Engineer: The target is HigA, the antidote protein of a bacterial addiction module, and the binder is a nanobody.

Target sequence: MKKIPNVHPGEILYEEFLLPMNITAYRLAKETKLNPTRISEIIHGKRGISADTALRFSKFFGNSVEFWMGIQDEYEIREERERISSELKEIKNYKELINA

Starting nanobody: EVQLVESGGGLVQPGGSLTLSCAASGSTGIILISAWYRQAPGKKRELVAGILIFGRTYYADSVKGRFTISRDNAKNSVYLQMNSLRAEDTAVYYCAVLVINSGNGDHWGQGTLVTVSS

Folding the sequences together gives this model.
């Protein structure tokens, strides 16, 4: 039994924007003035979305920059929470330290 | 924070149909994934179907062709149409969502019982 699967921003970009809009990765790179390799890496889950990339996508697609930064942040937090969950359990909240 | 209320569960005969509904309300946030899970007595909770923010769907193999997930953005609701029900579909069905920038990610409803029995 697992939580809802984590979704890399590249999957959202490809499946929810490029495919439905009939826009190729090459055209996206051209229109946003990004390196085609960067776009390919994002789509394939090898690279995240930086603030620079988020601004360019926001301008091109017309949605908010906060959308792109938000899906990137959510992905990273979910990945890291899983990876370091044991260590997180050992970190005490500041209020616990004051009340100890 | 988002709140989820499931409805539509009940008793149905094998071969019958039910539609489950999940109404979302509450604080702001963008729902990236909406999903239905189910848990039968003595079994682990399992994914049934999911729908991404702009409409891509996915299904467990055991329900493909019988169940359809859909969403009505105007009503902030997600639906699970269940056709050709079998005894094995008896379970508590849970609505779940992944909200962008929640930090925790997942929100769950209380569940709705579906019983498929003669």
């Amino acid at each position: 039994m697992k939580k809802i699967p984590n979704v890399h921003p590249g999957e959202i970009l490809y499946e929810e924007f490029l495919l439905p809009m009939n826009i190729t990765a090459y055209r996206l790179a051209k229109e946003t003035k990004l390196n085609p390799t960067r776009i390919s890496e994002i789509i394939h889950g090898k690279r995240g979305i930086s603030a620079d990339t988020a601004l360019r996508f926001s301008k091109f697609f017309g949605n908010s920059v906060e959308f792109w930064m938000g899906i990137q942040d959510e992905y990273e937090i979910r990945e890291e929470r899983e990876r370091i969950s044991s260590e997180l359990k050992e970190i005490k909240n500041y209020k616990e330290l004051i009340n100890a | 924070e988002v709140q989820l209320v499931e409805s539509g569960g009940g008793l149905v005969q094998p071969g019958g149909s039910l539609t489950l509904s999940c109404a979302a309300s509450g604080s702001t946030g963008i729902i990236l994934i909406s999903a239905w899970y189910r848990q039968a007595p003595g079994k682990k909770r399992e994914l049934v179907a999911g729908i991404l923010i702009f409409g891509r769907t996915y299904y467990a193999d055991s329900v493909k062709g019988r169940f359809t997930i859909s969403r009505d953005n105007a009503k902030n609701s997600v639906y699970l149409q269940m056709n050709s029900l079998r005894a094995e579909d008896t379970a508590v069905y849970y609505c779940a969502v992944l909200v962008i920038n929640s930090g925790n990610g997942d929100h769950w409803g209380q569940g709705t019982l579906v019983t498929v029995s003669s």

Where do they meet?

Analyst: On HigA's N-terminal tail and neighbouring helices, where hydrophobic side chains lie among glutamates. All structures here are model-generated, and the effects on binding are predicted from them rather than measured. Numbering is sequential along each chain, not by an antibody scheme.

Engineer: Each variant makes swaps in the nanobody, building on the best design so far. Can Phe54→Ile/Asn101→Tyr out-bind the starting design?

Analyst: No, it is predicted to fall short. Phe54 in CDR2 rests against target Glu16, Phe17 and Phe67, while the backbone of Asn101 in CDR3 hydrogen-bonds to target Glu74. The variant cannot be placed reliably. Lost aromatic packing or tyrosine's extra bulk could be responsible.

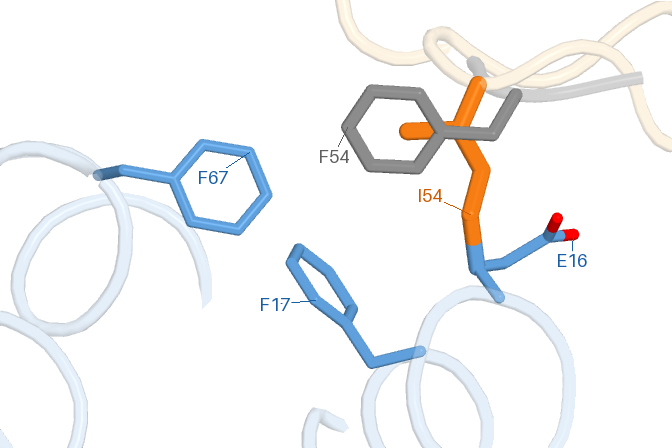
Phe54→Ile beside target Glu16, Phe17 and Phe67, with the old side chain gray, the new one orange and target residues blue. These views use one predicted model apiece and draw its polar contacts as dashes; the description keeps to bonds found in a majority of the models.

Engineer: Does Gly103→Met improve affinity?

Analyst: No, predicted affinity drops. Gly103 in CDR3 only grazes target Glu74, Ile77 and Arg81, and with methionine the binding arrangement is uncertain. The loop may need glycine's flexibility, or lack room for a long side chain.

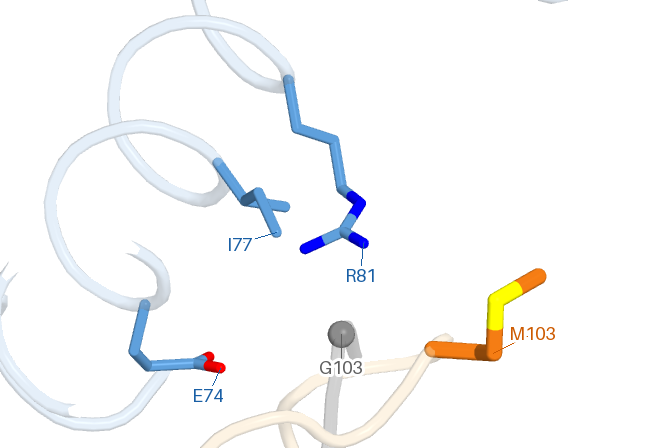
Gly103→Met beside target Glu74, Ile77 and Arg81.

Engineer: How does Leu52→Tyr affect the bound state?

Analyst: The modelled bound state is stabilised, so this becomes the best design so far. Leu52 in CDR2 touches target Ile12 and Glu16. Tyrosine keeps both, reaches target Glu11 and Glu15, and hydrogen-bonds to Glu11. A ring tipped with a hydroxyl plausibly suits this hydrophobic patch with its acidic rim, though contacts also change elsewhere.

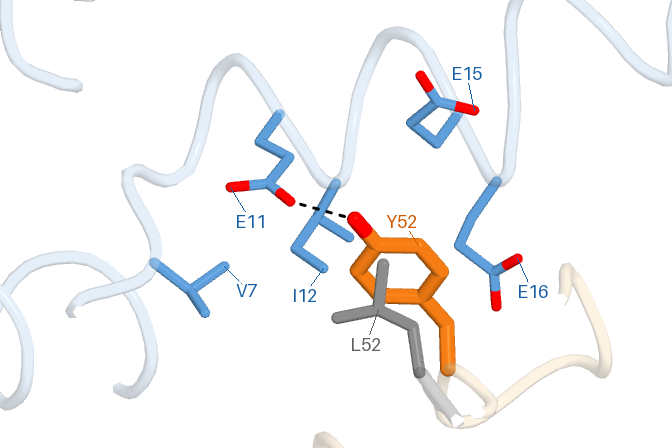
Leu52→Tyr among target Glu11, Ile12, Glu15 and Glu16.

Engineer: After Leu32→Tyr/Ser102→Pro, how well does the nanobody bind?

Analyst: Far less well, the prediction says. Leu32 in CDR1 nestles among target Val7, Ile12 and Ile71, while Ser102 in CDR3 just brushes target Glu74. No dependable complex emerges. Tyrosine may crowd the hydrophobic patch, or proline may distort CDR3.

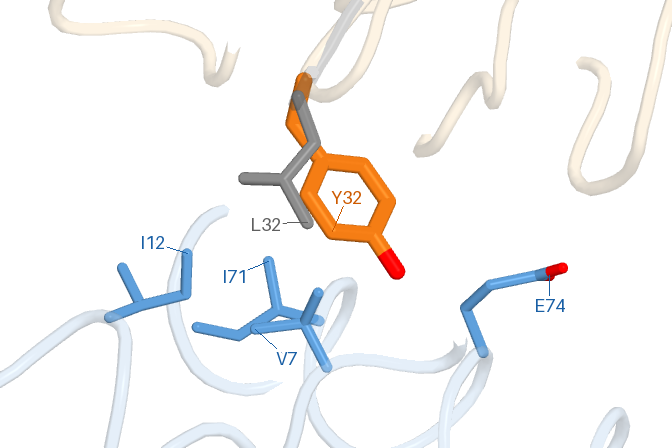
Leu32→Tyr beside target Val7, Ile12 and Ile71.

Engineer: Is Ile33→Met an upgrade?

Analyst: No, a predicted downgrade. Ile33 in CDR1 lies against target Val7, whereas methionine merely skims target Ile4. The binder's Arg56 also loses hydrogen bonds to target Glu15 and Glu16. Compact, branched isoleucine probably fits against the tail better than a flexible chain.

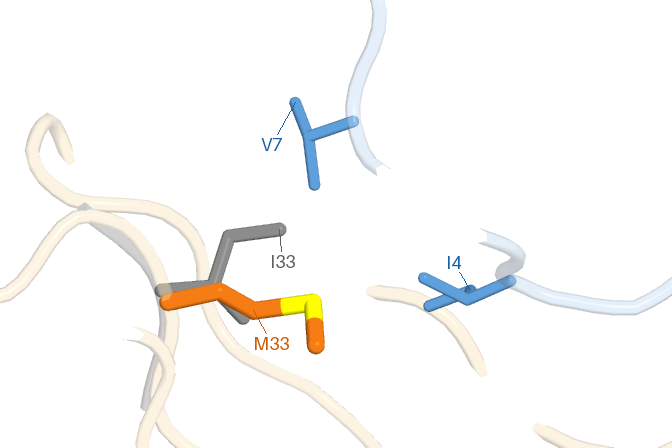
Ile33→Met near target Ile4 and Val7.

Engineer: Is binding lower or higher after Asn104→Ser/Asp106→Glu?

Analyst: Higher in the prediction, and both CDR3 swaps carry forward. Position 104 stays at the fringe, near target Glu74. Like aspartate, Glu106 lies along target Lys3 and Ile4, hydrogen-bonds to the Ile4 backbone and forms a salt bridge with target Arg78. Elsewhere, the binder's Arg56 gains a salt bridge with target Glu11, although CDR2 loses some hydrogen bonds. Glutamate's longer reach may let the interface settle better, but neither swap is tested alone.

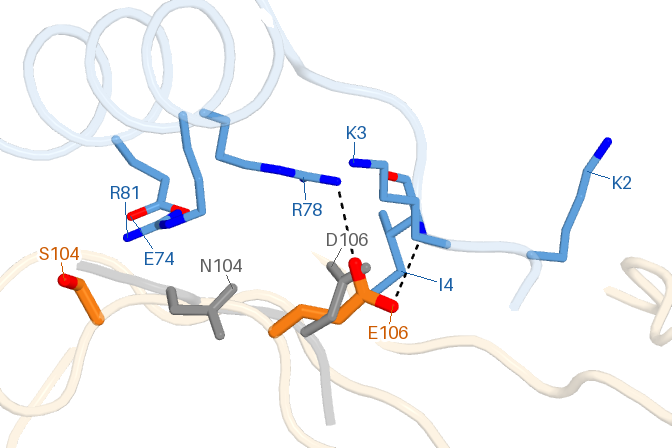
Asn104→Ser/Asp106→Glu with target Lys3, Ile4, Glu74 and Arg78.

Engineer: Can Tyr52→Leu/Ser104→Leu out-bind the best design so far?

Analyst: No, it is expected to fall far short, and its placement is unreliable. Leucine at 52 cannot make tyrosine's hydrogen bond to target Glu11, so it presumably undoes the earlier gain. Yet the starting design docks with Leu52, suggesting that a hydrophobic residue at 104, near target Glu74, may add to the damage.

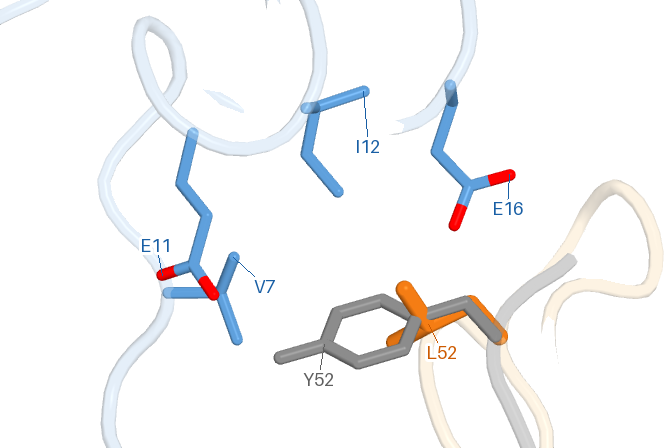
Tyr52→Leu beside target Glu11, Ile12 and Glu16.

Engineer: Tell me whether Ile30→Leu/Ile100→His improves affinity.

Analyst: No, computed affinity drops sharply. Position 30 in CDR1 loses its faint touch on target Phe67. Ile100 in CDR3 covers target Gly70, Ile71 and Glu74; histidine keeps Gly70 and Ile71 only. Glycine leaves a shallow hollow on a helix, which an aliphatic side chain may fill better than a polar ring, though either swap could contribute.

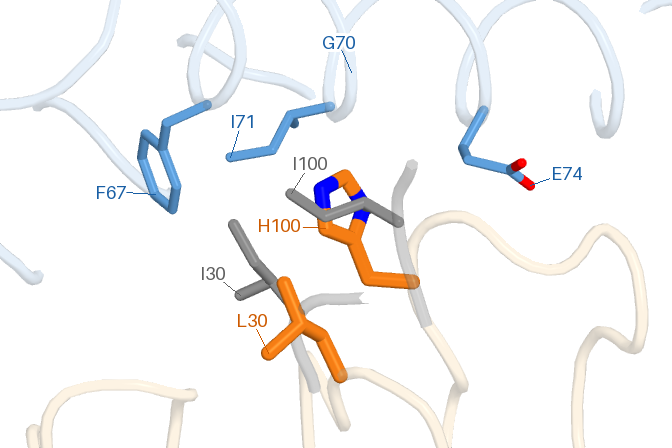
Ile30→Leu/Ile100→His with target Phe67, Gly70, Ile71 and Glu74.

Engineer: How would you characterise the impact of Ile100→Leu/Glu106→Leu on the bound state?

Analyst: It is strongly destabilised in the model. Leu100 still meets target Gly70 and Ile71, trading Glu74 for Phe67. Leu106 has no lasting contact, so the salt bridge to target Arg78 and the hydrogen bond to target Ile4 disappear. The nanobody shifts, pulling its Leu32 off target Ile12 and Ile71. Losing the carboxylate seems the likelier main cause.

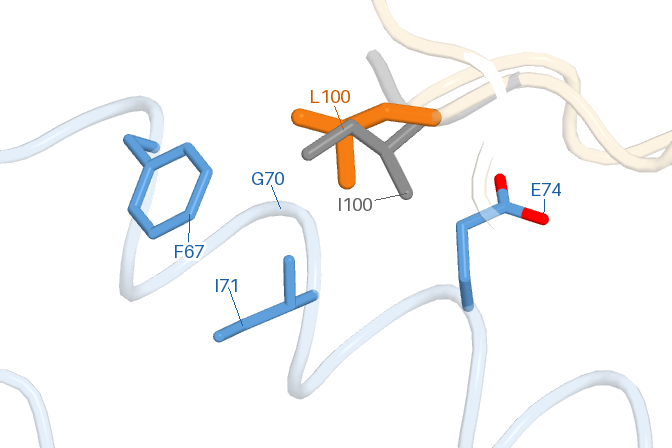
Ile100→Leu beside target Phe67, Gly70, Ile71 and Glu74.

Engineer: How well does it bind after Ile100→Leu/Asn101→His?

Analyst: Probably less well, going by the prediction. Leu100 leaves target Gly70. His101 leans on that glycine instead, but lacks the hydrogen bond Asn101 now makes to the backbone of target Glu66. Either loss may matter. The drop is milder than when Leu100 accompanies Leu106, which fits an important role for the binder's Glu106.

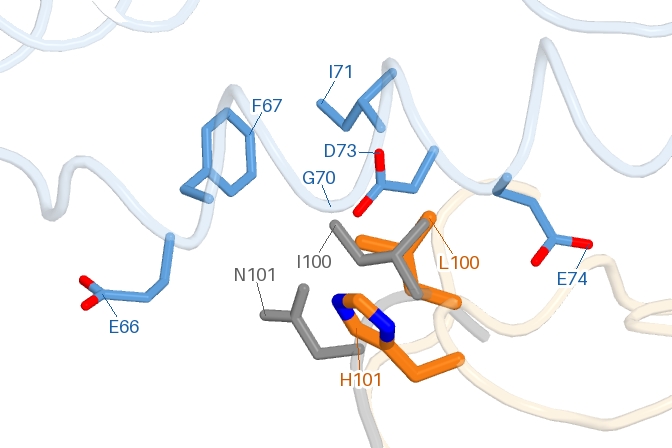
Ile100→Leu/Asn101→His with target Glu66, Gly70, Ile71 and Glu74.

Engineer: Does Leu32→Ala/Val99→Tyr count as an upgrade?

Analyst: No, it is a large predicted downgrade, with no convincing docked arrangement. Alanine is probably too short to fill leucine's place among target Val7, Ile12 and Ile71. Val99 in CDR3 hardly reaches target Glu74, but a bulky ring there could disturb the loop.

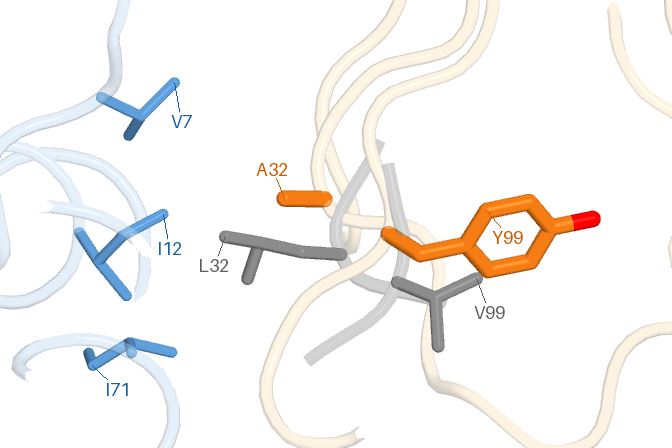
Leu32→Ala/Val99→Tyr with target Val7, Ile12 and Ile71.

Engineer: Does Glu106→Arg leave binding lower or higher?

Analyst: Predicted binding is much lower, and the nanobody's position becomes uncertain. Glutamate pairs with target Arg78 and hydrogen-bonds to the backbone of target Ile4. Arginine would bring a positive charge beside target Arg78 and Lys3, likely turning attraction into repulsion. Here the loss traces to position 106 alone.

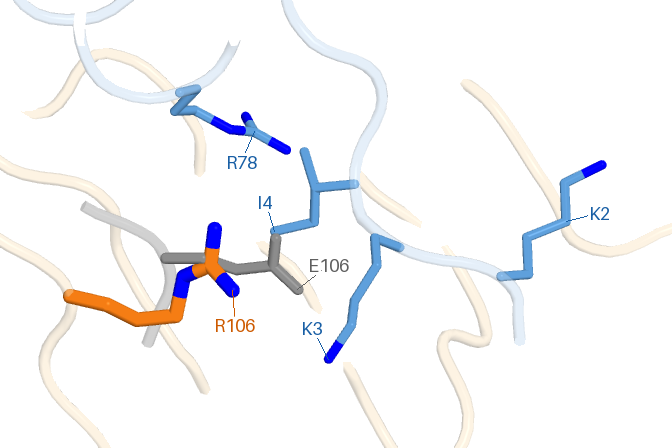
Glu106→Arg beside target Lys2, Lys3, Ile4 and Arg78.

Engineer: Can Ser34→Ala/Thr57→Ala out-bind the best design so far?

Analyst: Yes, it is predicted to, and both swaps are kept. Neither position 34 in CDR1 nor 57 in CDR2 consistently touches HigA, before or after, so contacts don't explain the gain. An effect on how neighbouring binder residues sit is possible, but speculative.

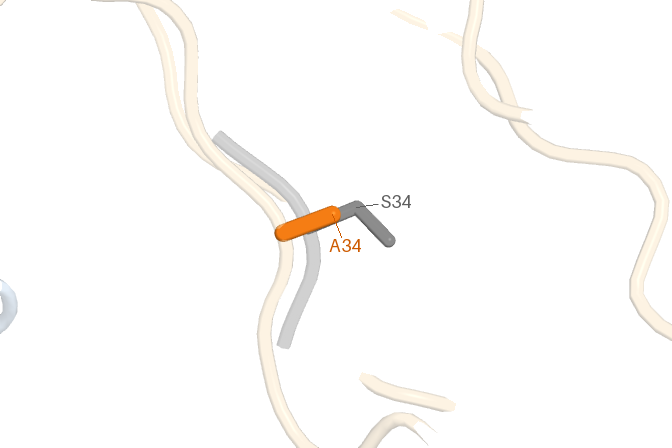
Ser34→Ala, with no target residue close enough to be drawn.

Engineer: Does affinity improve with Leu32→Trp/Tyr52→Asn?

Analyst: No, modelled affinity falls steeply. Trp32 keeps leucine's hydrophobic partners, reaches target Glu74 and hydrogen-bonds to target Asn6. Asn52, however, touches only target Val7, abandoning Glu11, Ile12 and Glu16. The nanobody moves, and its framework Tyr37 loses a hydrogen bond to the backbone of target Lys3. Tryptophan's bulk may displace it, or asparagine may be too short to hold CDR2 in place.

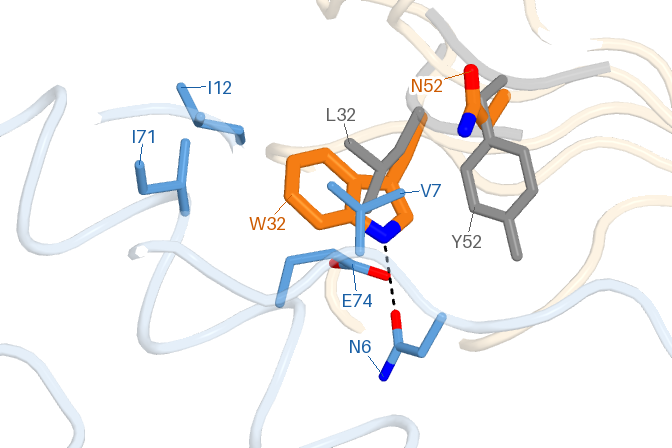
Leu32→Trp/Tyr52→Asn near target Asn6, Val7, Ile12 and Ile71, with the old binder laid onto the new pose.

Engineer: What does Ile53→Arg/Glu106→Trp do to the bound state?

Analyst: It is predicted to destabilise it greatly. In CDR2, Arg53 turns a glancing contact with target Glu16 into a salt bridge. But Trp106 keeps none of glutamate's hold on target Lys3, Ile4 and Arg78, and the nanobody repositions. The new charge pair apparently cannot make up for that, and may itself encourage the shift.

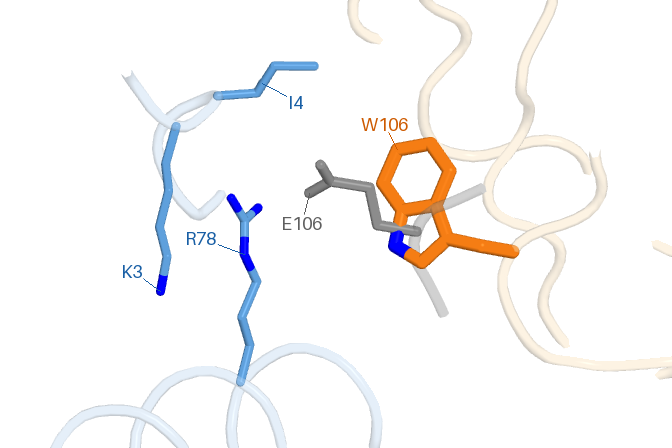
Glu106→Trp with target Lys3, Ile4 and Arg78.

Engineer: After Leu32→Phe/Tyr52→Ala, how well does it bind?

Analyst: It is expected to bind far less well, and no trustworthy placement emerges. Alanine lacks the ring that covers target Ile12 and the hydroxyl suited to target Glu11. Rigid phenylalanine may also fit poorly between target Val7 and Ile71. The effects cannot be separated.

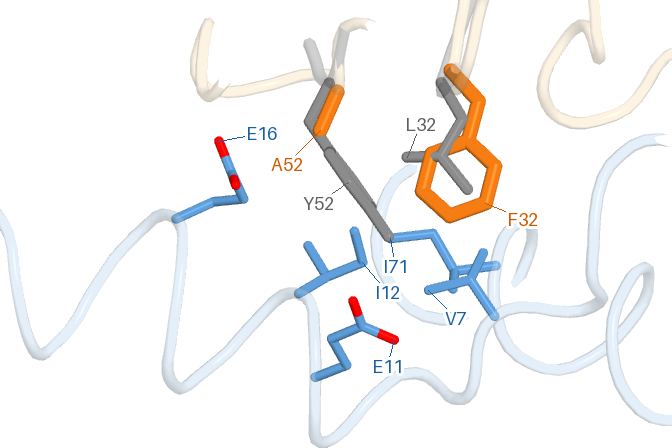
Leu32→Phe/Tyr52→Ala near target Val7, Glu11, Ile12 and Ile71, with the variant laid onto the earlier design's pose.

Engineer: Is Asn101→Ser an upgrade?

Analyst: No, a computed downgrade. Asn101 hydrogen-bonds to the backbone of target Glu66, while serine finds no regular partner on HigA. It is still polar, but probably too short to span the gap.

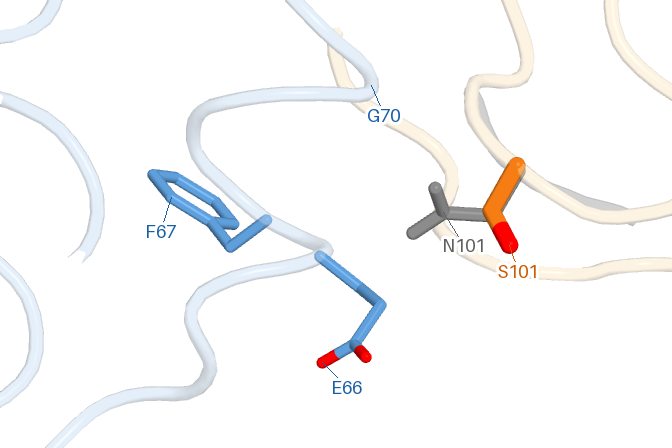
Asn101→Ser beside target Glu66, Phe67 and Gly70.

Engineer: Which design is best overall?

Analyst: The one carrying Ser34→Ala/Leu52→Tyr/Thr57→Ala/Asn104→Ser/Asp106→Glu. It is predicted to bind far better than the start, with moderate confidence in its modelled interface.

Final sequence: EVQLVESGGGLVQPGGSLTLSCAASGSTGIILIAAWYRQAPGKKRELVAGIYIFGRAYYADSVKGRFTISRDNAKNSVYLQMNSLRAEDTAVYYCAVLVINSGSGEHWGQGTLVTVSS

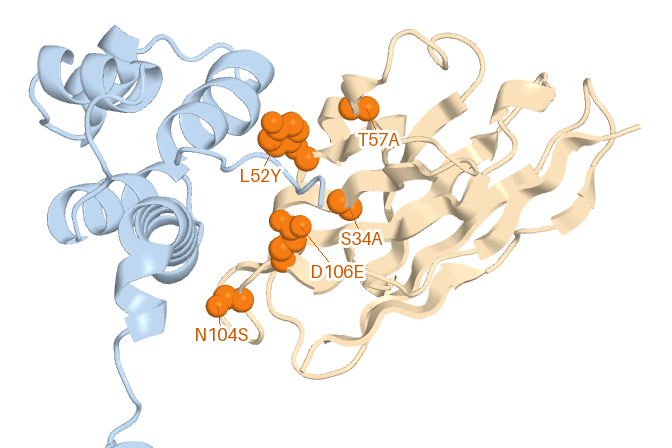
The whole final complex, with the target pale blue, the binder pale orange and side chains that differ from the start as orange spheres.

Engineer: What does HigA want from a binder?

Analyst: The predictions favor an aliphatic centre: binder Leu32 against target Val7, Ile12 and Ile71, binder Ile33 against the tail, and binder Ile100 over target Gly70. Of these, only position 33 is tested alone. Binder Phe54 adds aromatic packing beside target Phe17, and framework Tyr37 holds the tail's backbone.

Around that centre, they favor polar groups with the reach and charge to match HigA. On the binder, that means Tyr52 for target Glu11, Arg56 for the nearby glutamates, Asn101 for the backbone of target Glu66, and an acid at 106 for target Arg78 and the Ile4 backbone.

They disfavor designs with a positive or hydrophobic residue at binder position 106, a smaller one at 52, or an aromatic or alanine at 32, though most of that evidence comes from paired swaps. Single swaps also argue against methionine at 33 or 103 and serine at 101.